Biochemist: A leucine on one of the target's loops sits between two helices of our minibinder. The target is a putative pre-16S rRNA nuclease from Actinomycetes.

Its sequence is: MERGKRIAFDYGDVRIGVAVSDQEAILAAPLTTLKNEVVTLQRELSELFYDIAPIHVYIGLPTHLSGAAGASSDKAKLFGEMIRDNFGFKVFLIDERFSTKSAERQLQSLSKAPSRNRGIIDQFAAANILEFALQIEKGQNKPAGVPL

The binder starts as: SADNTTDAELEAFVARLRRALHALNREPTEAGLRRFTLELFRMADSFSPSQAEILYGVMEAGRRIMAGLDDPTEEEIDAFMEELLREGKRRRR

Modelled complex:
């Protein structure tokens, strides 16, 4: 598989979790959390991509087992299209519905996590998306998910 | 099959990860997590299969600490790391 860093985003209406891989795509690790605010988001993405020029960008789709295409799924797709169009990266959508780690974290976040840790939890959600994508890349020797 | 990592290399790898995990547990903050992540990236440009399995075990432990799901003692971290090392040596064969 091609050398280079991958980035994954856990898109949410308030916060966007970010994870990054190493150059060999072996480790998926949490990186940062972005505010999903119209005024600042473009600048924060510009700063992120100045520091890290990924070869693949992965966007997680919301985790609803019903499979319903909702407003959240549409917003995540629009976010990915904005990255593709404004920054020129290859962007892929990752279906999170079969990730048990995401469901477990969401449940525990609702019941126990302090509010000061919510951004950190989002970063680990992004790392799980990326880990899933990296395993798919290894299995098929091409990018995971659905290209935009 | 093609994992050539020696016992000494696994032991050194685990010792570095053990120190990183202890440091995260003492400072389970965003800054502590960033230092933990940077240390993991500094350890190698690539990982053997044995090292990758140990690394993902350490990442899961870090996740649980950061989420407030675990509050391990130093002894519990050491025991966990020793188990990861034993598993890494066994699976390399």
């Amino acid at each position: 598989m091609e050398r280079g860093k991958r980035i994954a985003f856990d898109y949410g209406d308030v916060r966007i979790g970010v994870a990054v891989s190493d150059q060999e795509a072996i480790l998926a690790a949490p990186l940062t959390t972005l505010k999903n605010e119209v005024v600042t988001l473009q600048r924060e993405l510009s700063e992120l991509f100045y520091d890290i020029a990924p070869i693949h960008v992965y966007i997680g789709l919301p985790t609803h087992l019903s499979g319903a295409a909702g407003a959240s799924s549409d917003k995540a797709k629009l976010f990915g299209e904005m990255i593709r169009d404004n920054f020129g990266f290859k962007v892929f959508l990752i279906d999170e519905r079969f990730s048990t780690k995401s469901a477990e974290r969401q449940l525990q976040s609702l019941s126990k996590a302090p509010s000061r840790n919510r951004g950190i939890i989002d970063q680990f959600a992004a790392a799980n998306i990326l880990e899933f994508a990296l395993q798919i890349e290894k299995g098929q020797n091409k990018p995971a998910g659905v290209p935009l | 099959s093609a994992d050539n990592t020696t016992d000494a290399e696994l032991e050194a790898f685990v010792a570095r990860l053990r120190r990183a995990l202890h440091a995260l547990n003492r400072e389970p903050t965003e800054a502590g997590l960033r230092r933990f992540t940077l240390e993991l990236f500094r350890m190698a440009d690539s990982f053997s299969p044995s090292q990758a399995e140990i690394l993902y075990g350490v990442m899961e432990a870090g996740r649980r600490i950061m989420a407030g799901l675990d509050d391990p003692t130093e002894e519990e971290i050491d025991a966990f790391m020793e188990e990861l090392l034993r598993e890494g040596k066994r699976r390399r064969r």

Structural biologist: Every structure and outcome here is computed from modelled interfaces, and nothing is measured.

Biochemist: The first round swaps F41->P in the binder's second helix. F41 rests against target V20, S21, D22, L27 and A29. Is the variant predicted to hold on as well as the start?

Structural biologist: No, less well. It finds no reliable pose, probably because proline removes a broad contact and disrupts the helix.

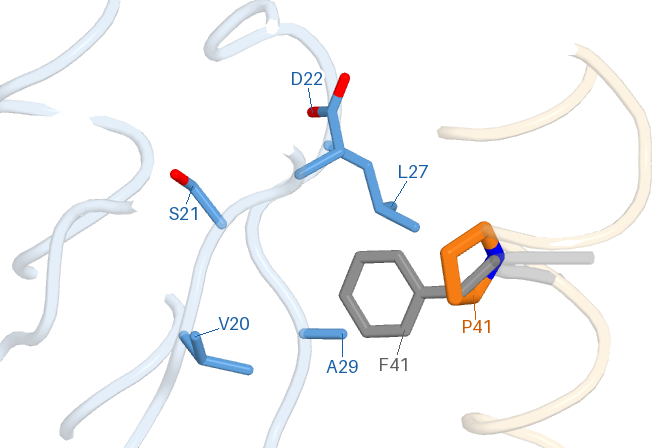
F41->P laid onto the earlier pose, with the old side chain gray, the new one orange, and target V20, S21, D22, L27 and A29 blue. Only one of the repeated predictions is pictured each time, with dashes for its possible hydrogen bonds; the text goes by what most predictions agree on, which may be fewer bonds.

Biochemist: In the binder's third helix, M59 touches target A29 and P30. Would M59->I make the binder better?

Structural biologist: Probably not; it looks unchanged. Isoleucine meets target L27 and A29, apparently trading one nonpolar contact for another. The start remains the working design.

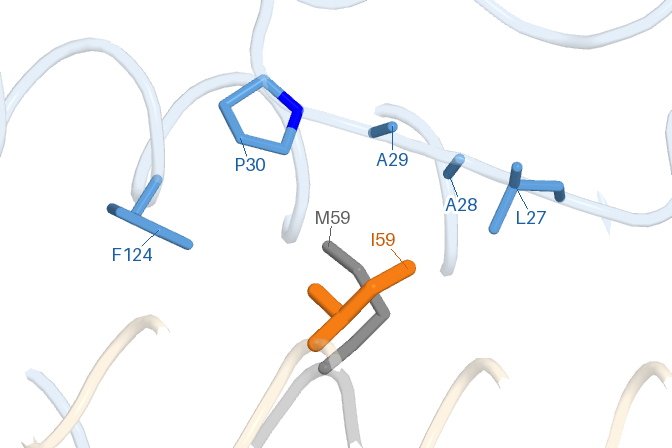
M59->I beside target L27, A29 and P30.

Biochemist: Binder A67, on that helix, only grazes target A113. Where does A67->L land relative to the working design?

Structural biologist: Far above it in the predictions, so it is carried forward. Leucine reaches target I121, plausibly filling space that alanine leaves empty.

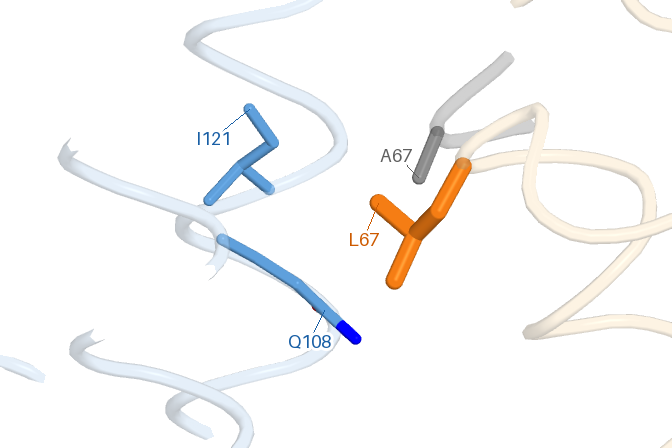
A67->L with target Q108 and I121.

Biochemist: Is F41->L predicted to be an improvement, at that target patch running from V20 to A29?

Structural biologist: Yes, and it joins the working design. Leucine loses target V20 but keeps S21, D22, L27 and A29. A smaller hydrophobic side chain may settle there more easily.

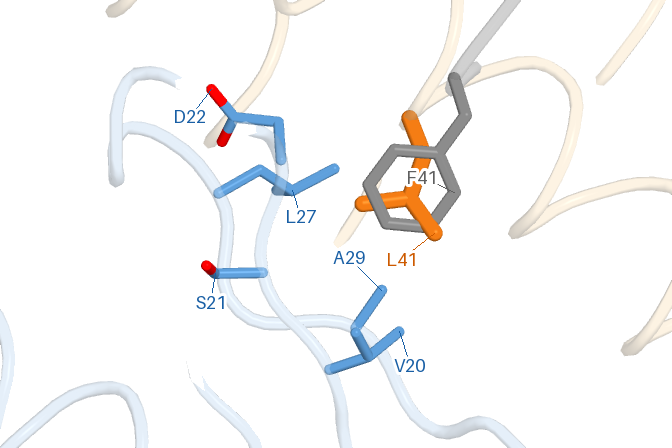
F41->L against target V20, S21, D22, L27 and A29.

Biochemist: M66, in the binder's third helix, lies against target I120 and F124. Is M66->Q expected to hold on as well?

Structural biologist: No, far less well. Glutamine touches both, but its polar amide probably suits those greasy side chains poorly. Binder L41 also loses target S21 and A29.

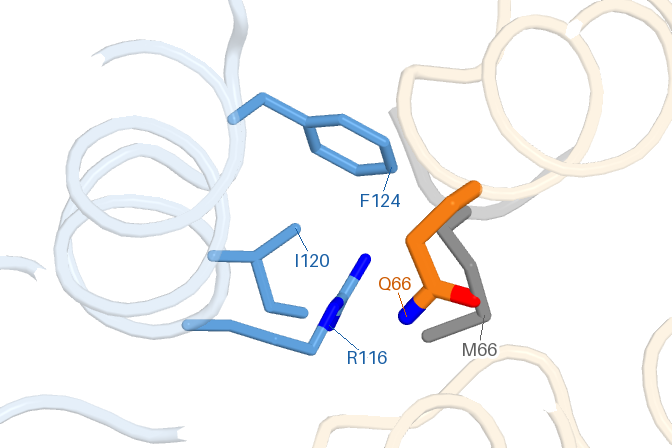
M66->Q near target R116, I120 and F124.

Biochemist: R34, in the binder's second helix, hydrogen-bonds to target T32. Would R34->E help?

Structural biologist: Probably not; it looks worse. Glutamate makes no lasting contact, presumably because it is shorter and cannot donate hydrogen bonds as arginine does.

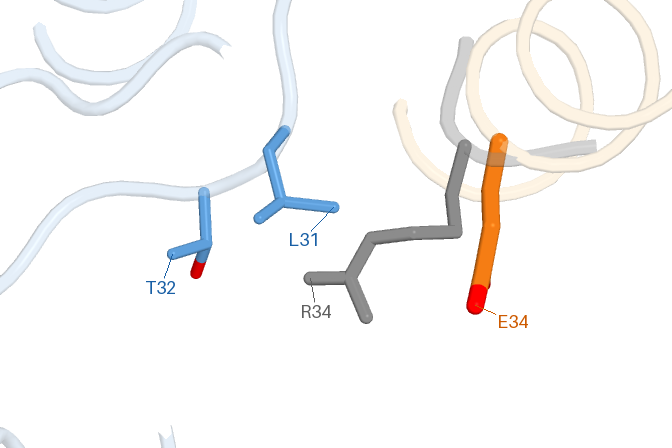
R34->E beside target L31 and T32.

Biochemist: L55, in the binder's third helix, leans on the target's loop leucine, L27. Where does L55->Q land?

Structural biologist: Far below the working design, as modelled. Glutamine hardly reaches L27, and binder Y56 loses its hydrogen bond to the target's I26 backbone. The leucine pairing may steady this whole region.

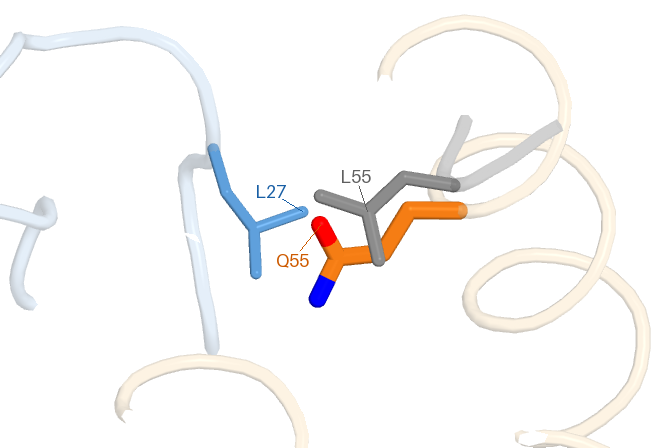
L55->Q with target L27.

Biochemist: L33, in the binder's second helix, now touches target P30 and F124. Is L33->Y a predicted improvement?

Structural biologist: No, a large step backward. Tyrosine keeps both and adds target I120, but binder T37 and L41 lose some packing. The bulky ring may push the helix out of position.

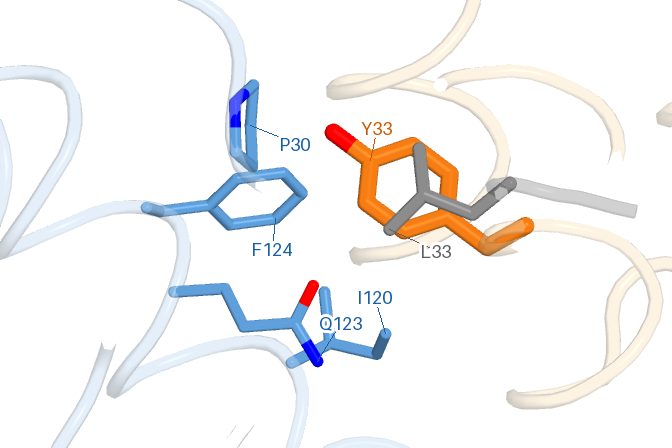
L33->Y among target P30, I120, Q123 and F124.

Biochemist: E60, in the binder's third helix, has no stable target contact. Is E60->Y expected to hold on as well?

Structural biologist: No, much less well. Tyrosine finds no steady partner either, so the contacts don't explain this result.

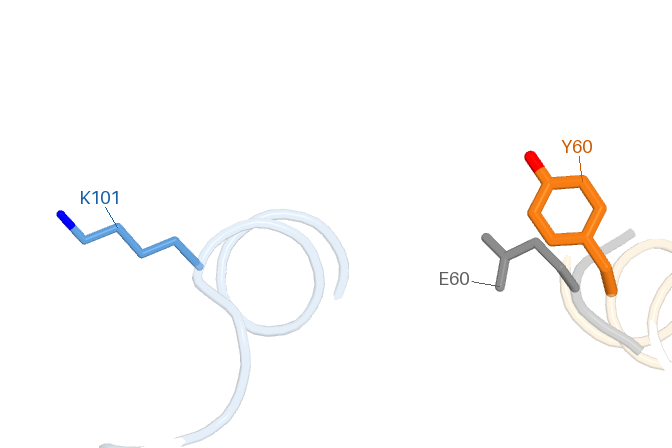
E60->Y with target K101.

Biochemist: Binder L41 covers target S21, D22, L27 and A29. Would L41->E make things better?

Structural biologist: Probably not; it looks far worse, with no dependable pose. Burying a negative charge beside target D22 and nonpolar side chains is likely costly.

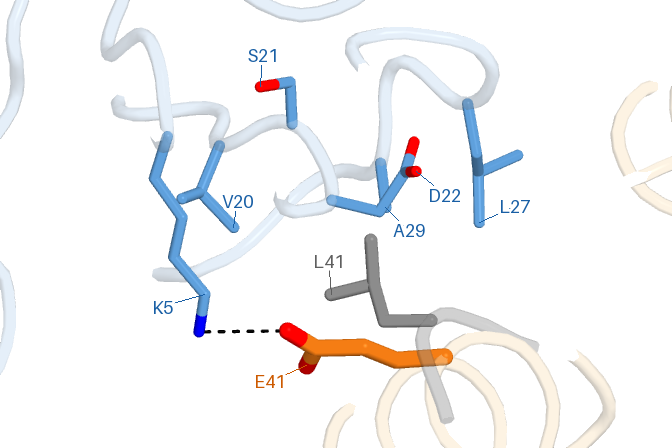
L41->E near target V20, S21, D22, L27 and A29.

Biochemist: R63, in the binder's third helix, forms a salt bridge with target E104 and lies against F124. Where does R63->Y land?

Structural biologist: Far below the working design, by prediction. Tyrosine touches target P30 and F124, but the salt bridge goes, and binder M59 loses P30. Lost charge pairing and crowding may both contribute.

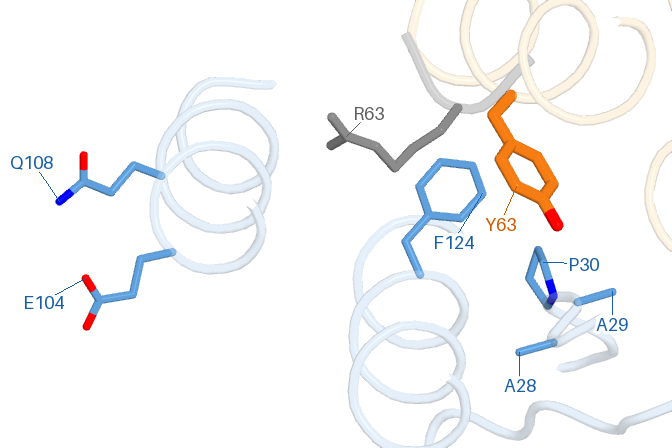
R63->Y among target P30, E104, Q108 and F124.

Biochemist: Back to binder L55 and its contact with target L27. Is L55->F predicted to improve on the working design?

Structural biologist: No, it is a big setback. Phenylalanine still meets L27, but binder L41 trades target S21 and A29 for V20, and binder M59 loses P30. Taken with glutamine, this suggests that shape matters alongside hydrophobicity.

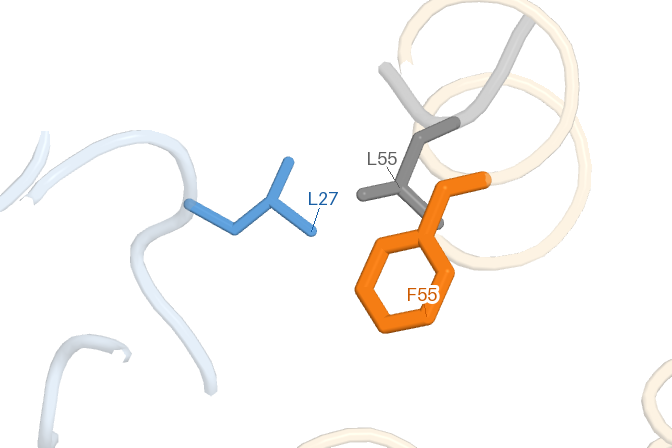
L55->F beside target L27.

Biochemist: T37, in the binder's second helix, touches target A29 and hydrogen-bonds to the P30 backbone. Is T37->S predicted to hold on as well?

Structural biologist: Yes, and even better, so the swap is kept. Serine gives up A29 but preserves the hydrogen bond, while binder L41 gains target V20 and binder F47 gains target E24. Dropping a methyl group may let the helix sit closer.

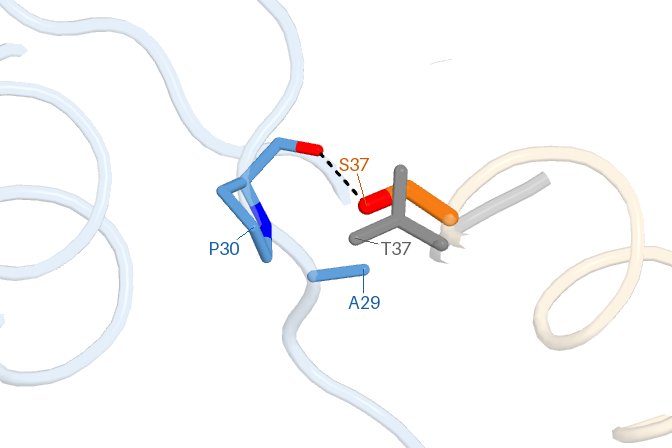
T37->S with target A29 and P30.

Biochemist: Binder L41 now spans target V20, S21, D22, L27 and A29. Would L41->Q be better?

Structural biologist: Probably not; it looks far worse. Glutamine hydrogen-bonds to the target's V20 backbone and keeps D22 and A29, but loses S21 and L27. That bond apparently cannot replace nonpolar packing.

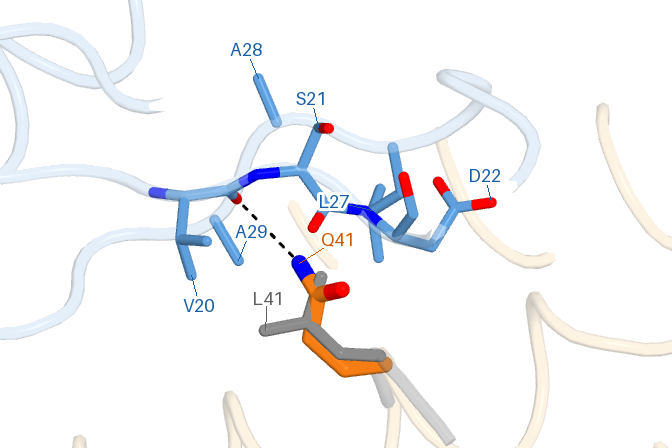
L41->Q against target V20, S21, D22, L27 and A29.

Biochemist: Binder L67 rests on target I121. Where does L67->V land?

Structural biologist: On par in the predictions, so leucine stays. Valine only brushes I121 and its surroundings, but binder R63 and L69 gain contacts with target Q108, which may compensate.

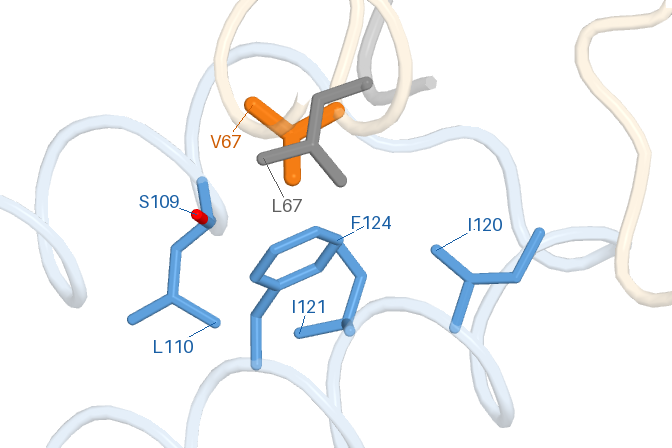
L67->V near target S109, I121 and F124.

Biochemist: Binder M59 now touches target L27, A29 and P30. Is M59->F a predicted improvement?

Structural biologist: No, roughly equal, so methionine stays. The ring keeps those contacts and adds target F124, while binder F47 loses target E24. Given isoleucine's result, this position seems tolerant of different hydrophobic shapes.

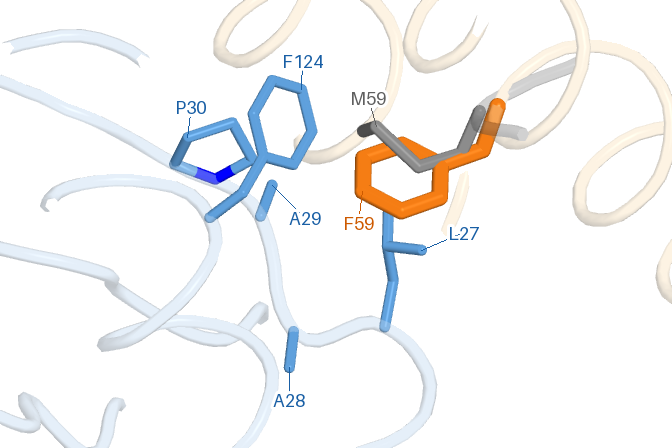
M59->F among target L27, A29, P30 and F124.

Biochemist: A44, in the binder's second helix, touches target D22. Is A44->I expected to hold on as well?

Structural biologist: Yes, just as well, though no better, so alanine stays. Isoleucine adds target I26 and L27, but losses elsewhere, including binder R34's hydrogen bond to target T32, may cancel the gain.

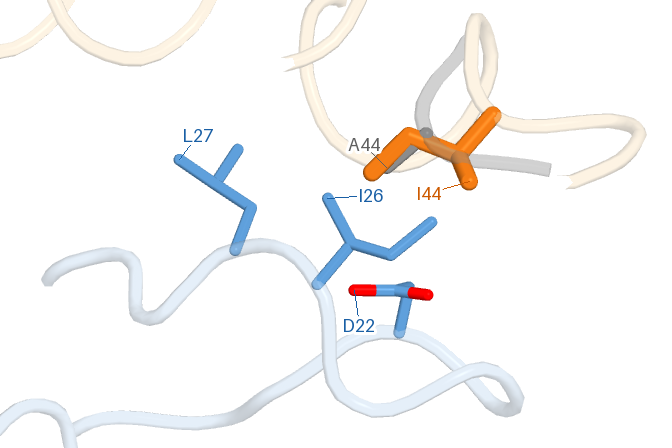
A44->I beside target D22, I26 and L27.

Biochemist: Which design ranks best overall?

Structural biologist: T37->S/F41->L/A67->L, predicted to be far better than the start, with a confidently modelled interface.

Its sequence is: SADNTTDAELEAFVARLRRALHALNREPTEAGLRRFSLELLRMADSFSPSQAEILYGVMEAGRRIMLGLDDPTEEEIDAFMEELLREGKRRRR

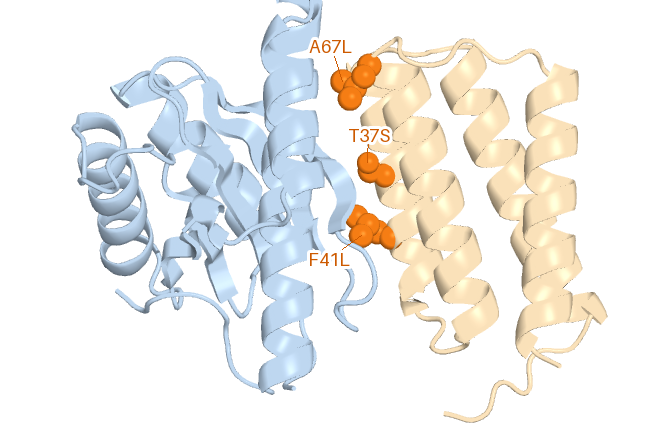
The whole final complex, with the target pale blue, the binder pale orange, and the side chains of T37->S/F41->L/A67->L as orange spheres.

Biochemist: What does this target want from a binder?

Structural biologist: The predictions favor well-fitted hydrophobic side chains on two neighboring patches. Against the target's loop and strand around L27 and A29, they favor leucine at binder positions 41 and 55, while 59 accepts methionine, isoleucine or phenylalanine. Against the target helix carrying I120, I121 and F124, they favor binder L33, M66, and leucine or valine at 67.

Among polar binder residues, they favor a small serine at 37 bonding to the target's P30 backbone, arginine at 34 reaching target T32, and arginine at 63 near target F124 and E104. They also prefer glutamate to tyrosine at 60, for reasons that remain unclear.

They disfavor proline or glutamate at binder position 41, glutamine at 41, 55 or 66, and the aromatic replacements tried at 33, 55 and 63. An added contact seems to be worth little when it unsettles the packing around it.